Student: The target is a TIGR03085 family protein from Mycobacteriales, possibly a single domain of it: MPWVRSFASLSEFFVHHEDVRRANRLGPRDDLTPALENALWRNVQRGSRFLSRRIDEVGLDIVWRGTQQRITVRTGDPVAELNGSPGELLLYLFGRQAAAQVAVSGPQAAVDAVRNARFGM

The starting binder is a nanobody, numbered sequentially along its chain: EVQLVESGGGLVQPGGSLRLSCTASGMISDLFLMGWYRQAPGNQRELAATILLKSMTAYADSVKGRFTISRDKNTVYLQMNSLKPEDTAVYYCHLLEISVTEDDPPYWGQGTQVTVSS

Predicted starting complex, target first:
């Protein structure tokens, strides 16, 4: 487990704790401060292109649910949209798609491309 | 600039306990990881324990179940129980400030000697 040797980044620290929590049947956290949510969103912004690199031939937008904040990760046609809170979006991008509570929307071809893609490191 | 003030080291017999503390000041953000790394002679500095918020903790396998990290605002504590000779090291308080705009480098305390010897 890479995380056992070093917690050099917030993303790896957060995802590790969510893996443990979801394995113990807990849902999304409700104790995130605004500062932590903003930091997680920054990491979504910084990492989304790399973490989604295996998506082919479609565009991808990422939306912080309930806000006006949107990232165009890849331009393309058609475009899929990931919509969720920063922590859930980060968890999804790190390959925990089944555990993460993220809405995937758009034309069916784009949605299928996202659902079939392998996200993560 | 961030400043870290450490205390609590010393000499104990195997099986004994020590409590380290570290108080941080000068952070721009109220979101930061704090914790402890340790370095034994001839070894690389390694993570012992770290905490984010009040309850997001991580421990090295070698200390799990014996060490407990806790936090009260800007002060972290490391309760070290069932100490073994292999826990002998300099323990460094560690702080990583998490900013919205960019990552800052970590800050280190001066180090506190812990010696476990009969």
């Amino acid at each position: 487990m890479p995380w056992v040797r070093s917690f050099a980044s917030l993303s790896e620290f957060f995802v590790h704790h969510e893996d443990v929590r979801r394995a113990n049947r807990l849902g999304p956290r409700d104790d995130l401060t605004p500062a932590l949510e903003n930091a997680l969103w920054r990491n979504v912004q910084r990492g989304s292109r790399f973490l989604s690199r295996r998506i082919d031939e479609v565009g991808l937008d990422i939306v912080w649910r309930g806000t006006q904040q949107r990232i165009t990760v890849r331009t393309g046609d058609p475009v899929a949209e990931l919509n969720g809170s920063p922590g859930e979006l980060l968890l999804y991008l790190f390959g925990r798609q089944a555990a993460a509570q993220v809405a995937v929307s758009g034309p069916q071809a784009a949605v299928d491309a996202v659902r079939n893609a392998r996200f993560g490191m | 600039e961030v400043q870290l003030v450490e205390s609590g080291g010393g000499l104990v017999q195997p099986g004994g306990s020590l409590r380290l503390s570290c108080t941080a000041s000068g952070m721009i953000s109220d979101l930061f990881l704090m914790g402890w790394y340790r370095q034994a002679p001839g070894n690389q500095r390694e993570l012992a324990a770290t905490i984010l918020l009040k309850s997001m903790t991580a421990y090295a396998d070698s200390v799990k179940g014996r060490f407990t990290i806790s936090r009260d605002k800007n002060t972290v504590y490391l309760q070290m129980n069932s100490l073994k000779p292999e826990d002998t090291a300099v323990y460094y308080c560690h702080l990583l400030e998490i900013s919205v705009t960019e990552d800052d480098p970590p800050y280190w305390g001066q180090g506190t000697q812990v010696t476990v010897s009969s």

Where is the site?

Tutor: It includes the target's loop residues W3 and R5 to S9, helical L10, F13, F14, H16 and H17, loop residues R29 and T33, and helical A35, L36, N38, A39, R42 and R46. The starting nanobody has no reliable placement. All structures and binding effects here are computed predictions, not laboratory measurements.

Student: What does D104E in the binder's CDR3 do?

Tutor: It scores level with the start, so it is not kept. The longer side chain retains the negative charge and finds no lasting target contact.

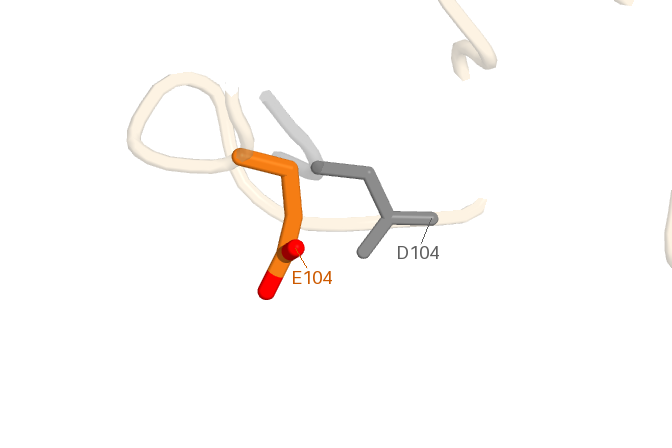
D104E in superimposed models, with no target residue near enough to draw; close-ups show old side chains in gray, new ones in orange and target residues in blue. Each close-up shows one of several predicted models, with close polar atoms joined by dashes; a bond that most other predictions lack is treated as absent in the text.

Student: What about L33K in CDR1?

Tutor: That is predicted to impair binding and is dropped. A charge replaces a hydrophobic side chain, but neither version docks convincingly, so contacts cannot explain it.

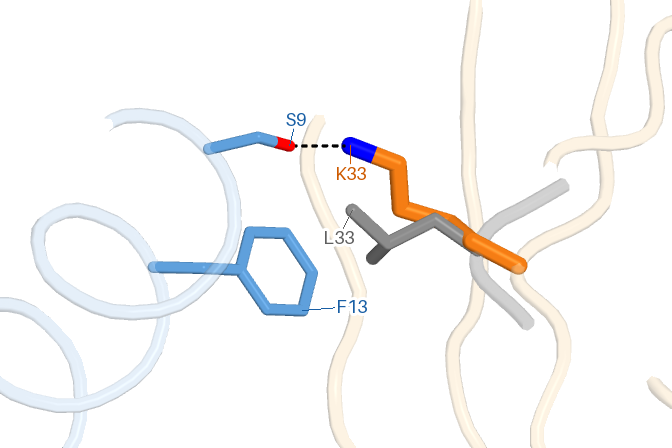
L33K with target S9 and F13.

Student: And L31I, in the same loop?

Tutor: It scores below the start, which remains the best design so far. Only the side chain's branching changes, and both placements are too uncertain to interpret.

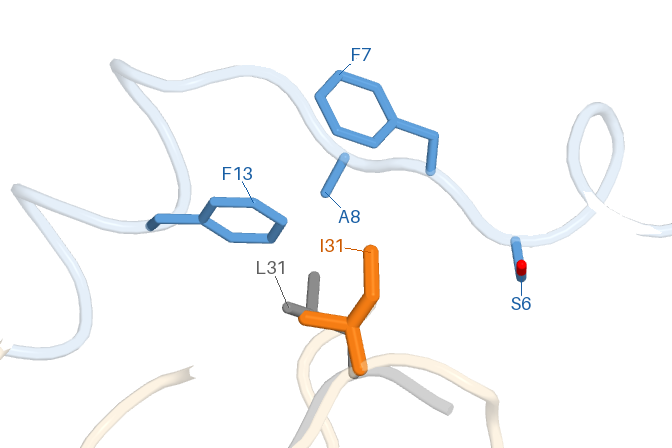
L31I in superimposed models, with target S6, F7, A8 and F13.

Student: How do T57V and A58Y fare together in CDR2?

Tutor: Predicted binding is about unchanged, and neither is kept. Losing a hydroxyl at 57 and adding an aromatic ring at 58 leaves the placement unresolved.

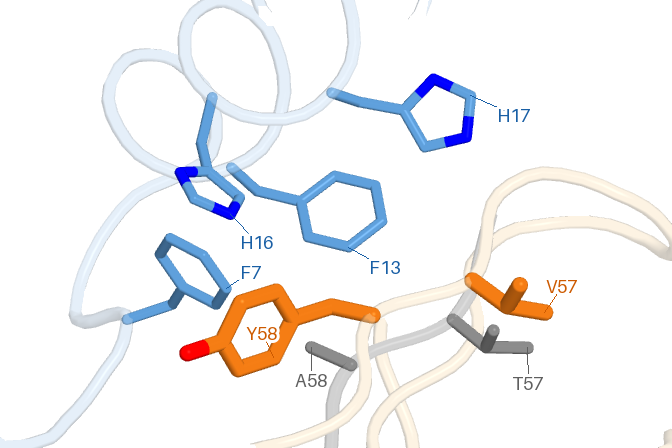
T57V and A58Y with target F7, F13, H16 and H17.

Student: What about A58I?

Tutor: It is predicted to improve binding greatly, and becomes the best design so far. The nanobody now has a defined pose, with I58 nestled against the target's F7, F13, H16 and H17. Isoleucine probably fills space among these rings that alanine cannot. Bulk alone may not suffice, since tyrosine brought no gain, although it came with T57V.

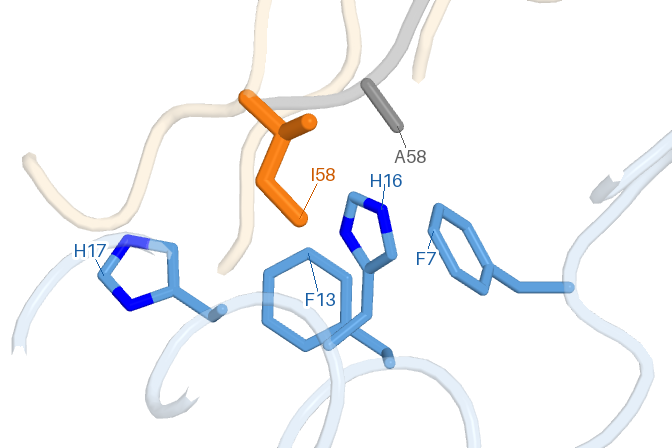
A58I with target F7, F13, H16 and H17.

Student: Building on that, what do L52F in CDR2 and L96Y in CDR3 do?

Tutor: The mutant scores far below the A58I design and is discarded. Binder L52 rested against target F13 and L36, and binder L96 against target A8 and S9. With both aromatics, the pose becomes unreliable. Crowding is plausible, but neither mutation can be singled out.

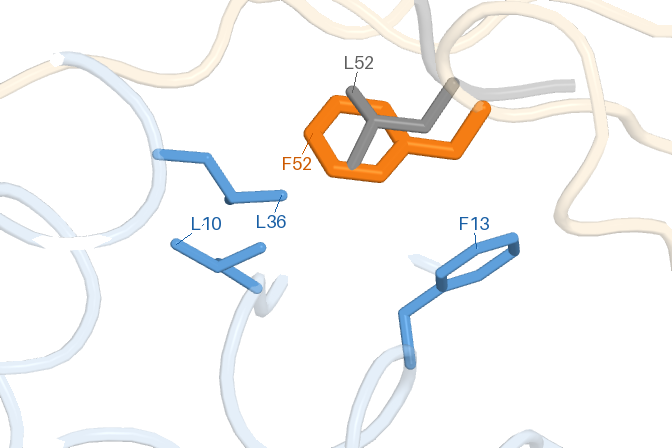
L52F with target L10, F13 and L36.

Student: How about L31V in CDR1?

Tutor: A large impairment of binding is predicted, so leucine stays. It touched the target's L36, and with valine the docking is uncertain. Isoleucine also fared worse earlier, so leucine's shape may matter as well as its reach.

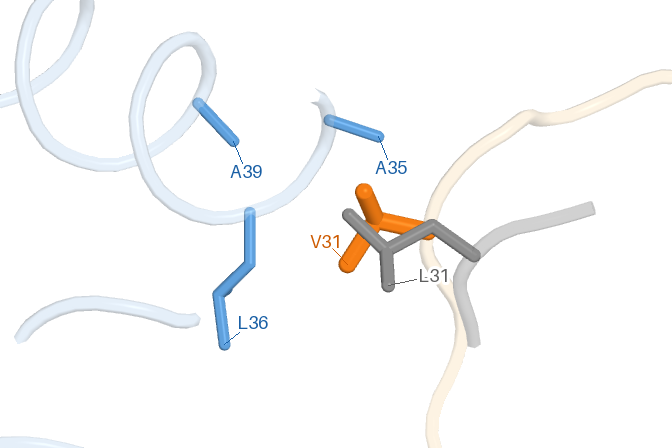
L31V with target A35, L36 and A39.

Student: What does D104E do in this background?

Tutor: It scores about the same as the best design so far and is left out. Neither acid holds a persistent target contact here.

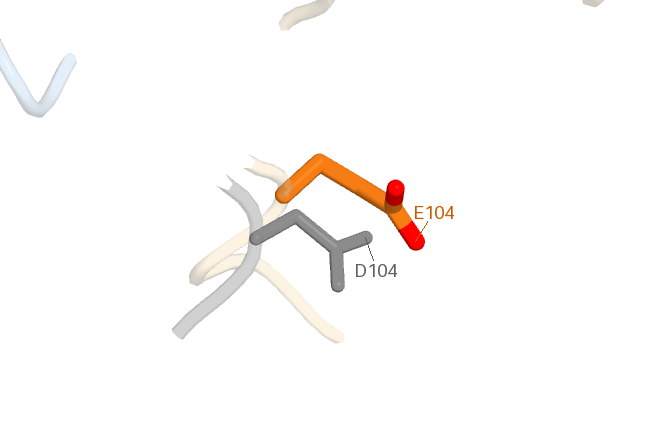
D104E, with no target residue near enough to draw.

Student: And T101D with P106E, both in CDR3?

Tutor: Together they are predicted to improve binding, and both are carried forward. Neither original residue engaged the target steadily. D101 still does not, but E106 hydrogen bonds to target S6, and the backbone of binder S99 gains a hydrogen bond to target R42. Replacing proline may let the loop settle differently, though the credit belongs to the pair.

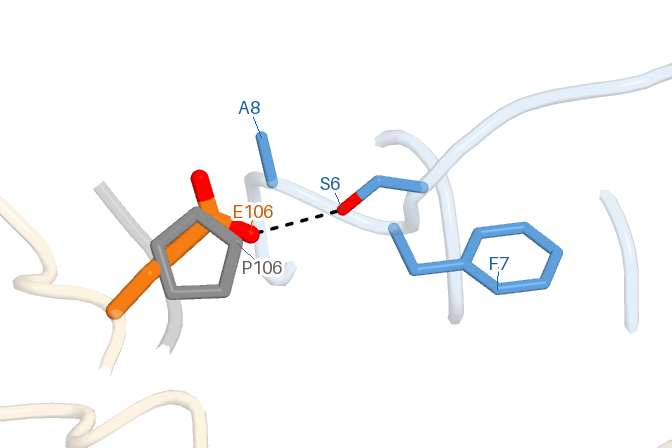
P106E with target S6, F7 and A8.

Student: What happens with S55R in CDR2?

Tutor: Predicted binding hardly moves, so it is not adopted. Serine only grazed target R29. Arginine lies against target D31 and forms a salt bridge with it, but also approaches the positive R29, so attraction and repulsion may cancel.

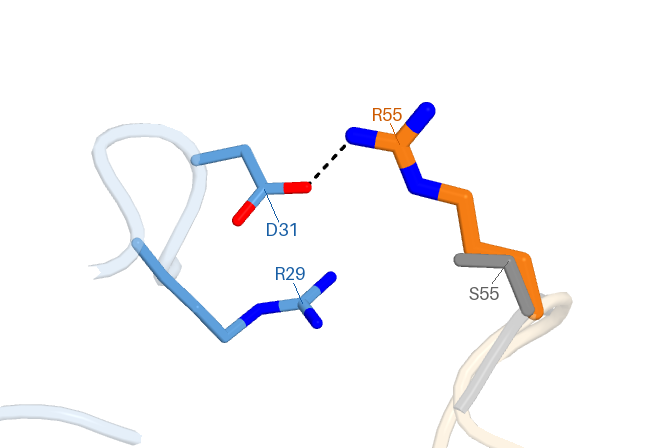
S55R with target R29 and D31.

Student: And the opposite charge, S55E?

Tutor: This too scores level, and serine stays. Glutamate could in principle pair with target R29, but makes no stable contact. The position seems to tolerate either charge.

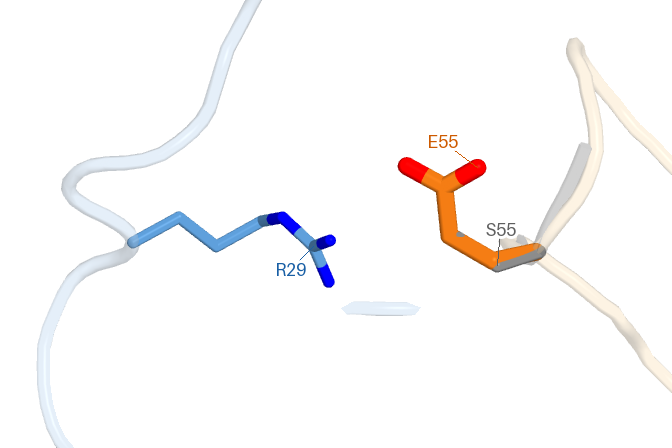
S55E with target R29.

Student: What about L31Y with L33I in CDR1?

Tutor: They are predicted to impair binding severely and are rejected. The binder's L31 and L33 leaned on target L36 and F13 respectively, and the mutant has no dependable pose. Either altered shape could be responsible.

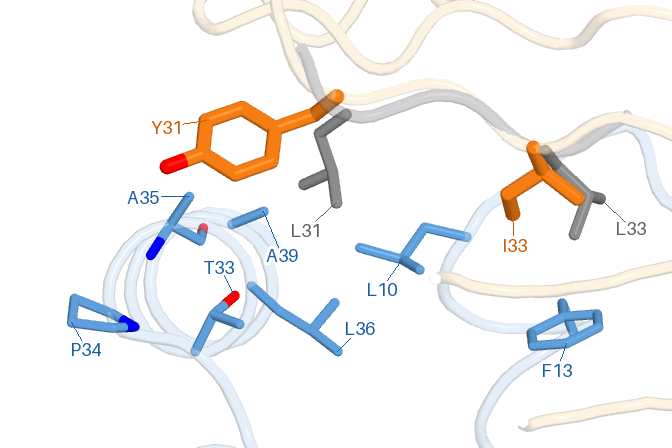
L31Y and L33I overlaid on the earlier design's pose, with target residues including L10, F13, L36 and A39.

Student: How does P105K in CDR3 fare?

Tutor: It scores above the best design so far and takes its place. Neither proline nor lysine contacts the target consistently, but neighboring binder D104 gains a hydrogen bond to the backbone of target L10. The effect is probably indirect, perhaps because removing proline's ring frees the loop to position D104.

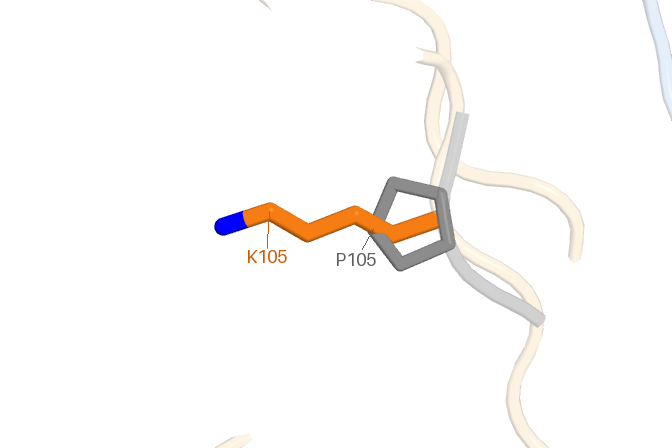
P105K, with no target residue near enough to draw.

Student: What about D103S in that loop?

Tutor: The prediction is essentially unchanged, and aspartate is retained. Its salt bridge with target R46 disappears with serine. Meanwhile binder V100 leaves target N38, settles against R42 and hydrogen bonds to R46 through its backbone, which may compensate.

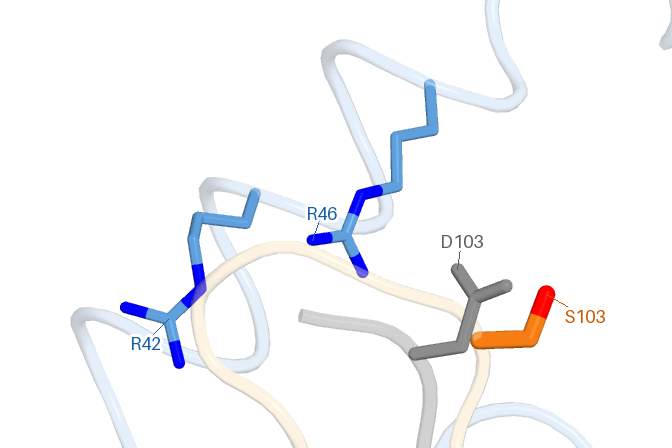
D103S with target R42 and R46.

Student: And T57I in CDR2?

Tutor: It scores on a par with the best design so far and is not kept. Both residues hydrogen bond to target H17 through their backbone, which likely makes the side chain less important. A new contact between the binder's framework Y37 and target R5 brings no evident gain.

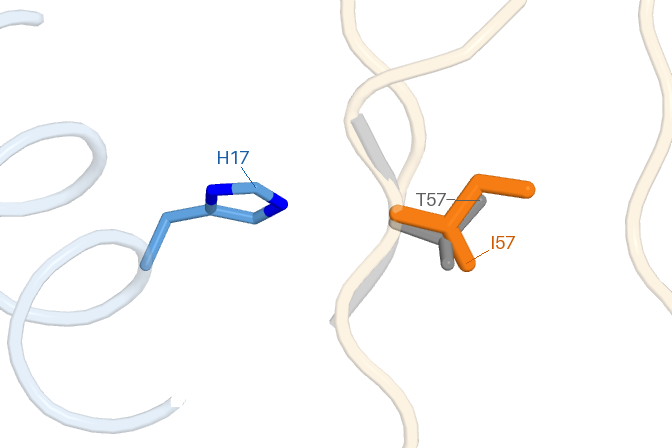
T57I with target H17.

Student: What does L33M in CDR1 do?

Tutor: Binding is predicted to be impaired, so leucine remains. Both side chains lie against target F13, so the contacts do not explain the difference. Flexible methionine may simply fit the ring less snugly.

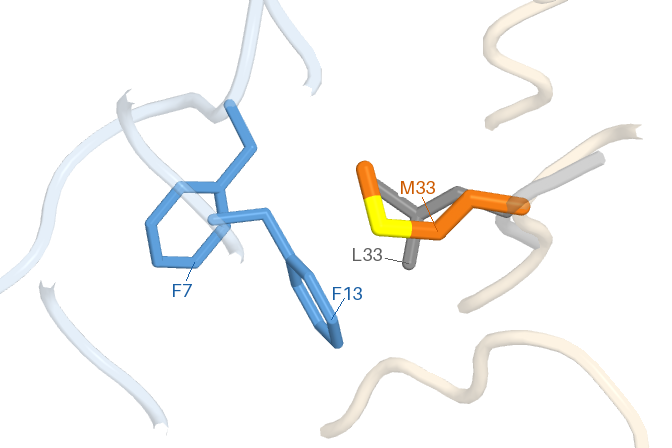
L33M with target F7 and F13.

Student: How about L52V in CDR2?

Tutor: It scores far below the best design so far and is dropped. Leucine spanned target F13 and L36, whereas the valine mutant cannot be placed with confidence. Valine may be too short, and the earlier double mutant with phenylalanine offers no support for going larger.

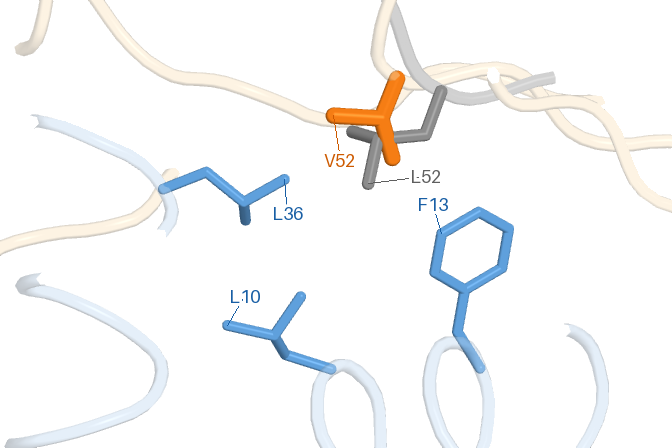
L52V with target L10, F13 and L36.

Student: And L53R with M56K, also in CDR2?

Tutor: The pair is predicted to impair binding heavily, and neither is kept. Binder L53 only brushed target T33 and L36, while M56 lay against target F13, F14, H17 and R29. The pose is no longer reliable. A positive charge among those rings and beside R29 could be costly, but M56K is not isolated.

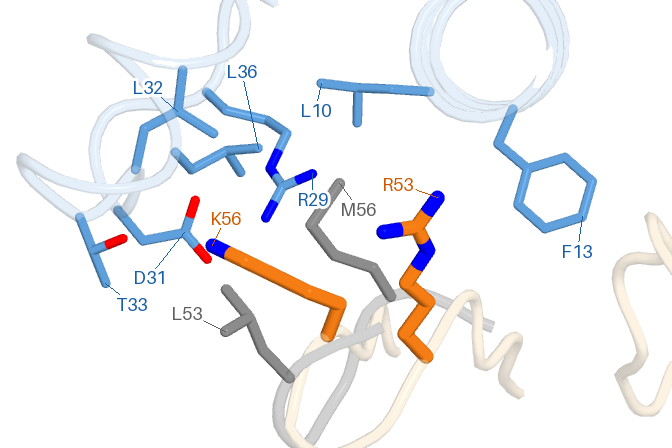
L53R and M56K with target residues including F13, R29, T33 and L36.

Student: Which design is best overall?

Tutor: The one carrying A58I, T101D, P105K and P106E: EVQLVESGGGLVQPGGSLRLSCTASGMISDLFLMGWYRQAPGNQRELAATILLKSMTIYADSVKGRFTISRDKNTVYLQMNSLKPEDTAVYYCHLLEISVDEDDKEYWGQGTQVTVSS

It scores far above the start, with a moderately confident predicted interface.

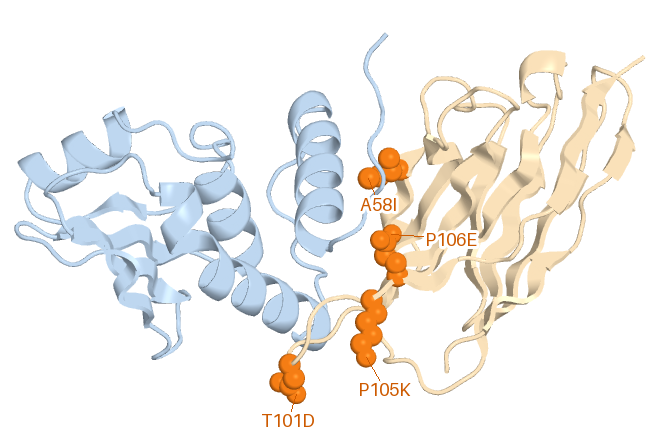
The final complex, with the target pale blue, the binder pale orange and side chains that differ from the start as orange spheres.

Student: So what does this target want from a binder?

Tutor: The predictions favor closely fitted hydrophobic side chains around the target's F7, F13 and L36. On the binder, that means isoleucine at 58 and leucines at 31, 33 and 52, with T50 and M56 also covering target F13.

CDR3 adds nonpolar contacts, with L96 against target A8 and S9, I98 against L10, and V100 against N38 and A39. Its polar contacts center on target R42, which hydrogen bonds to the backbones of binder S99 and E102 and forms a salt bridge with D104. Binder D103 pairs with target R46, although serine is tolerated there. Lysine at 105 is favored over proline, as is the combination of D101 and E106, with E106 now resting against target A8.

Binder positions 55 and 57 look permissive. The predictions argue against shortening or reshaping the leucines at 31, 33 and 52, and against the tested combinations that bring aromatic bulk or positive charge into the hydrophobic contacts.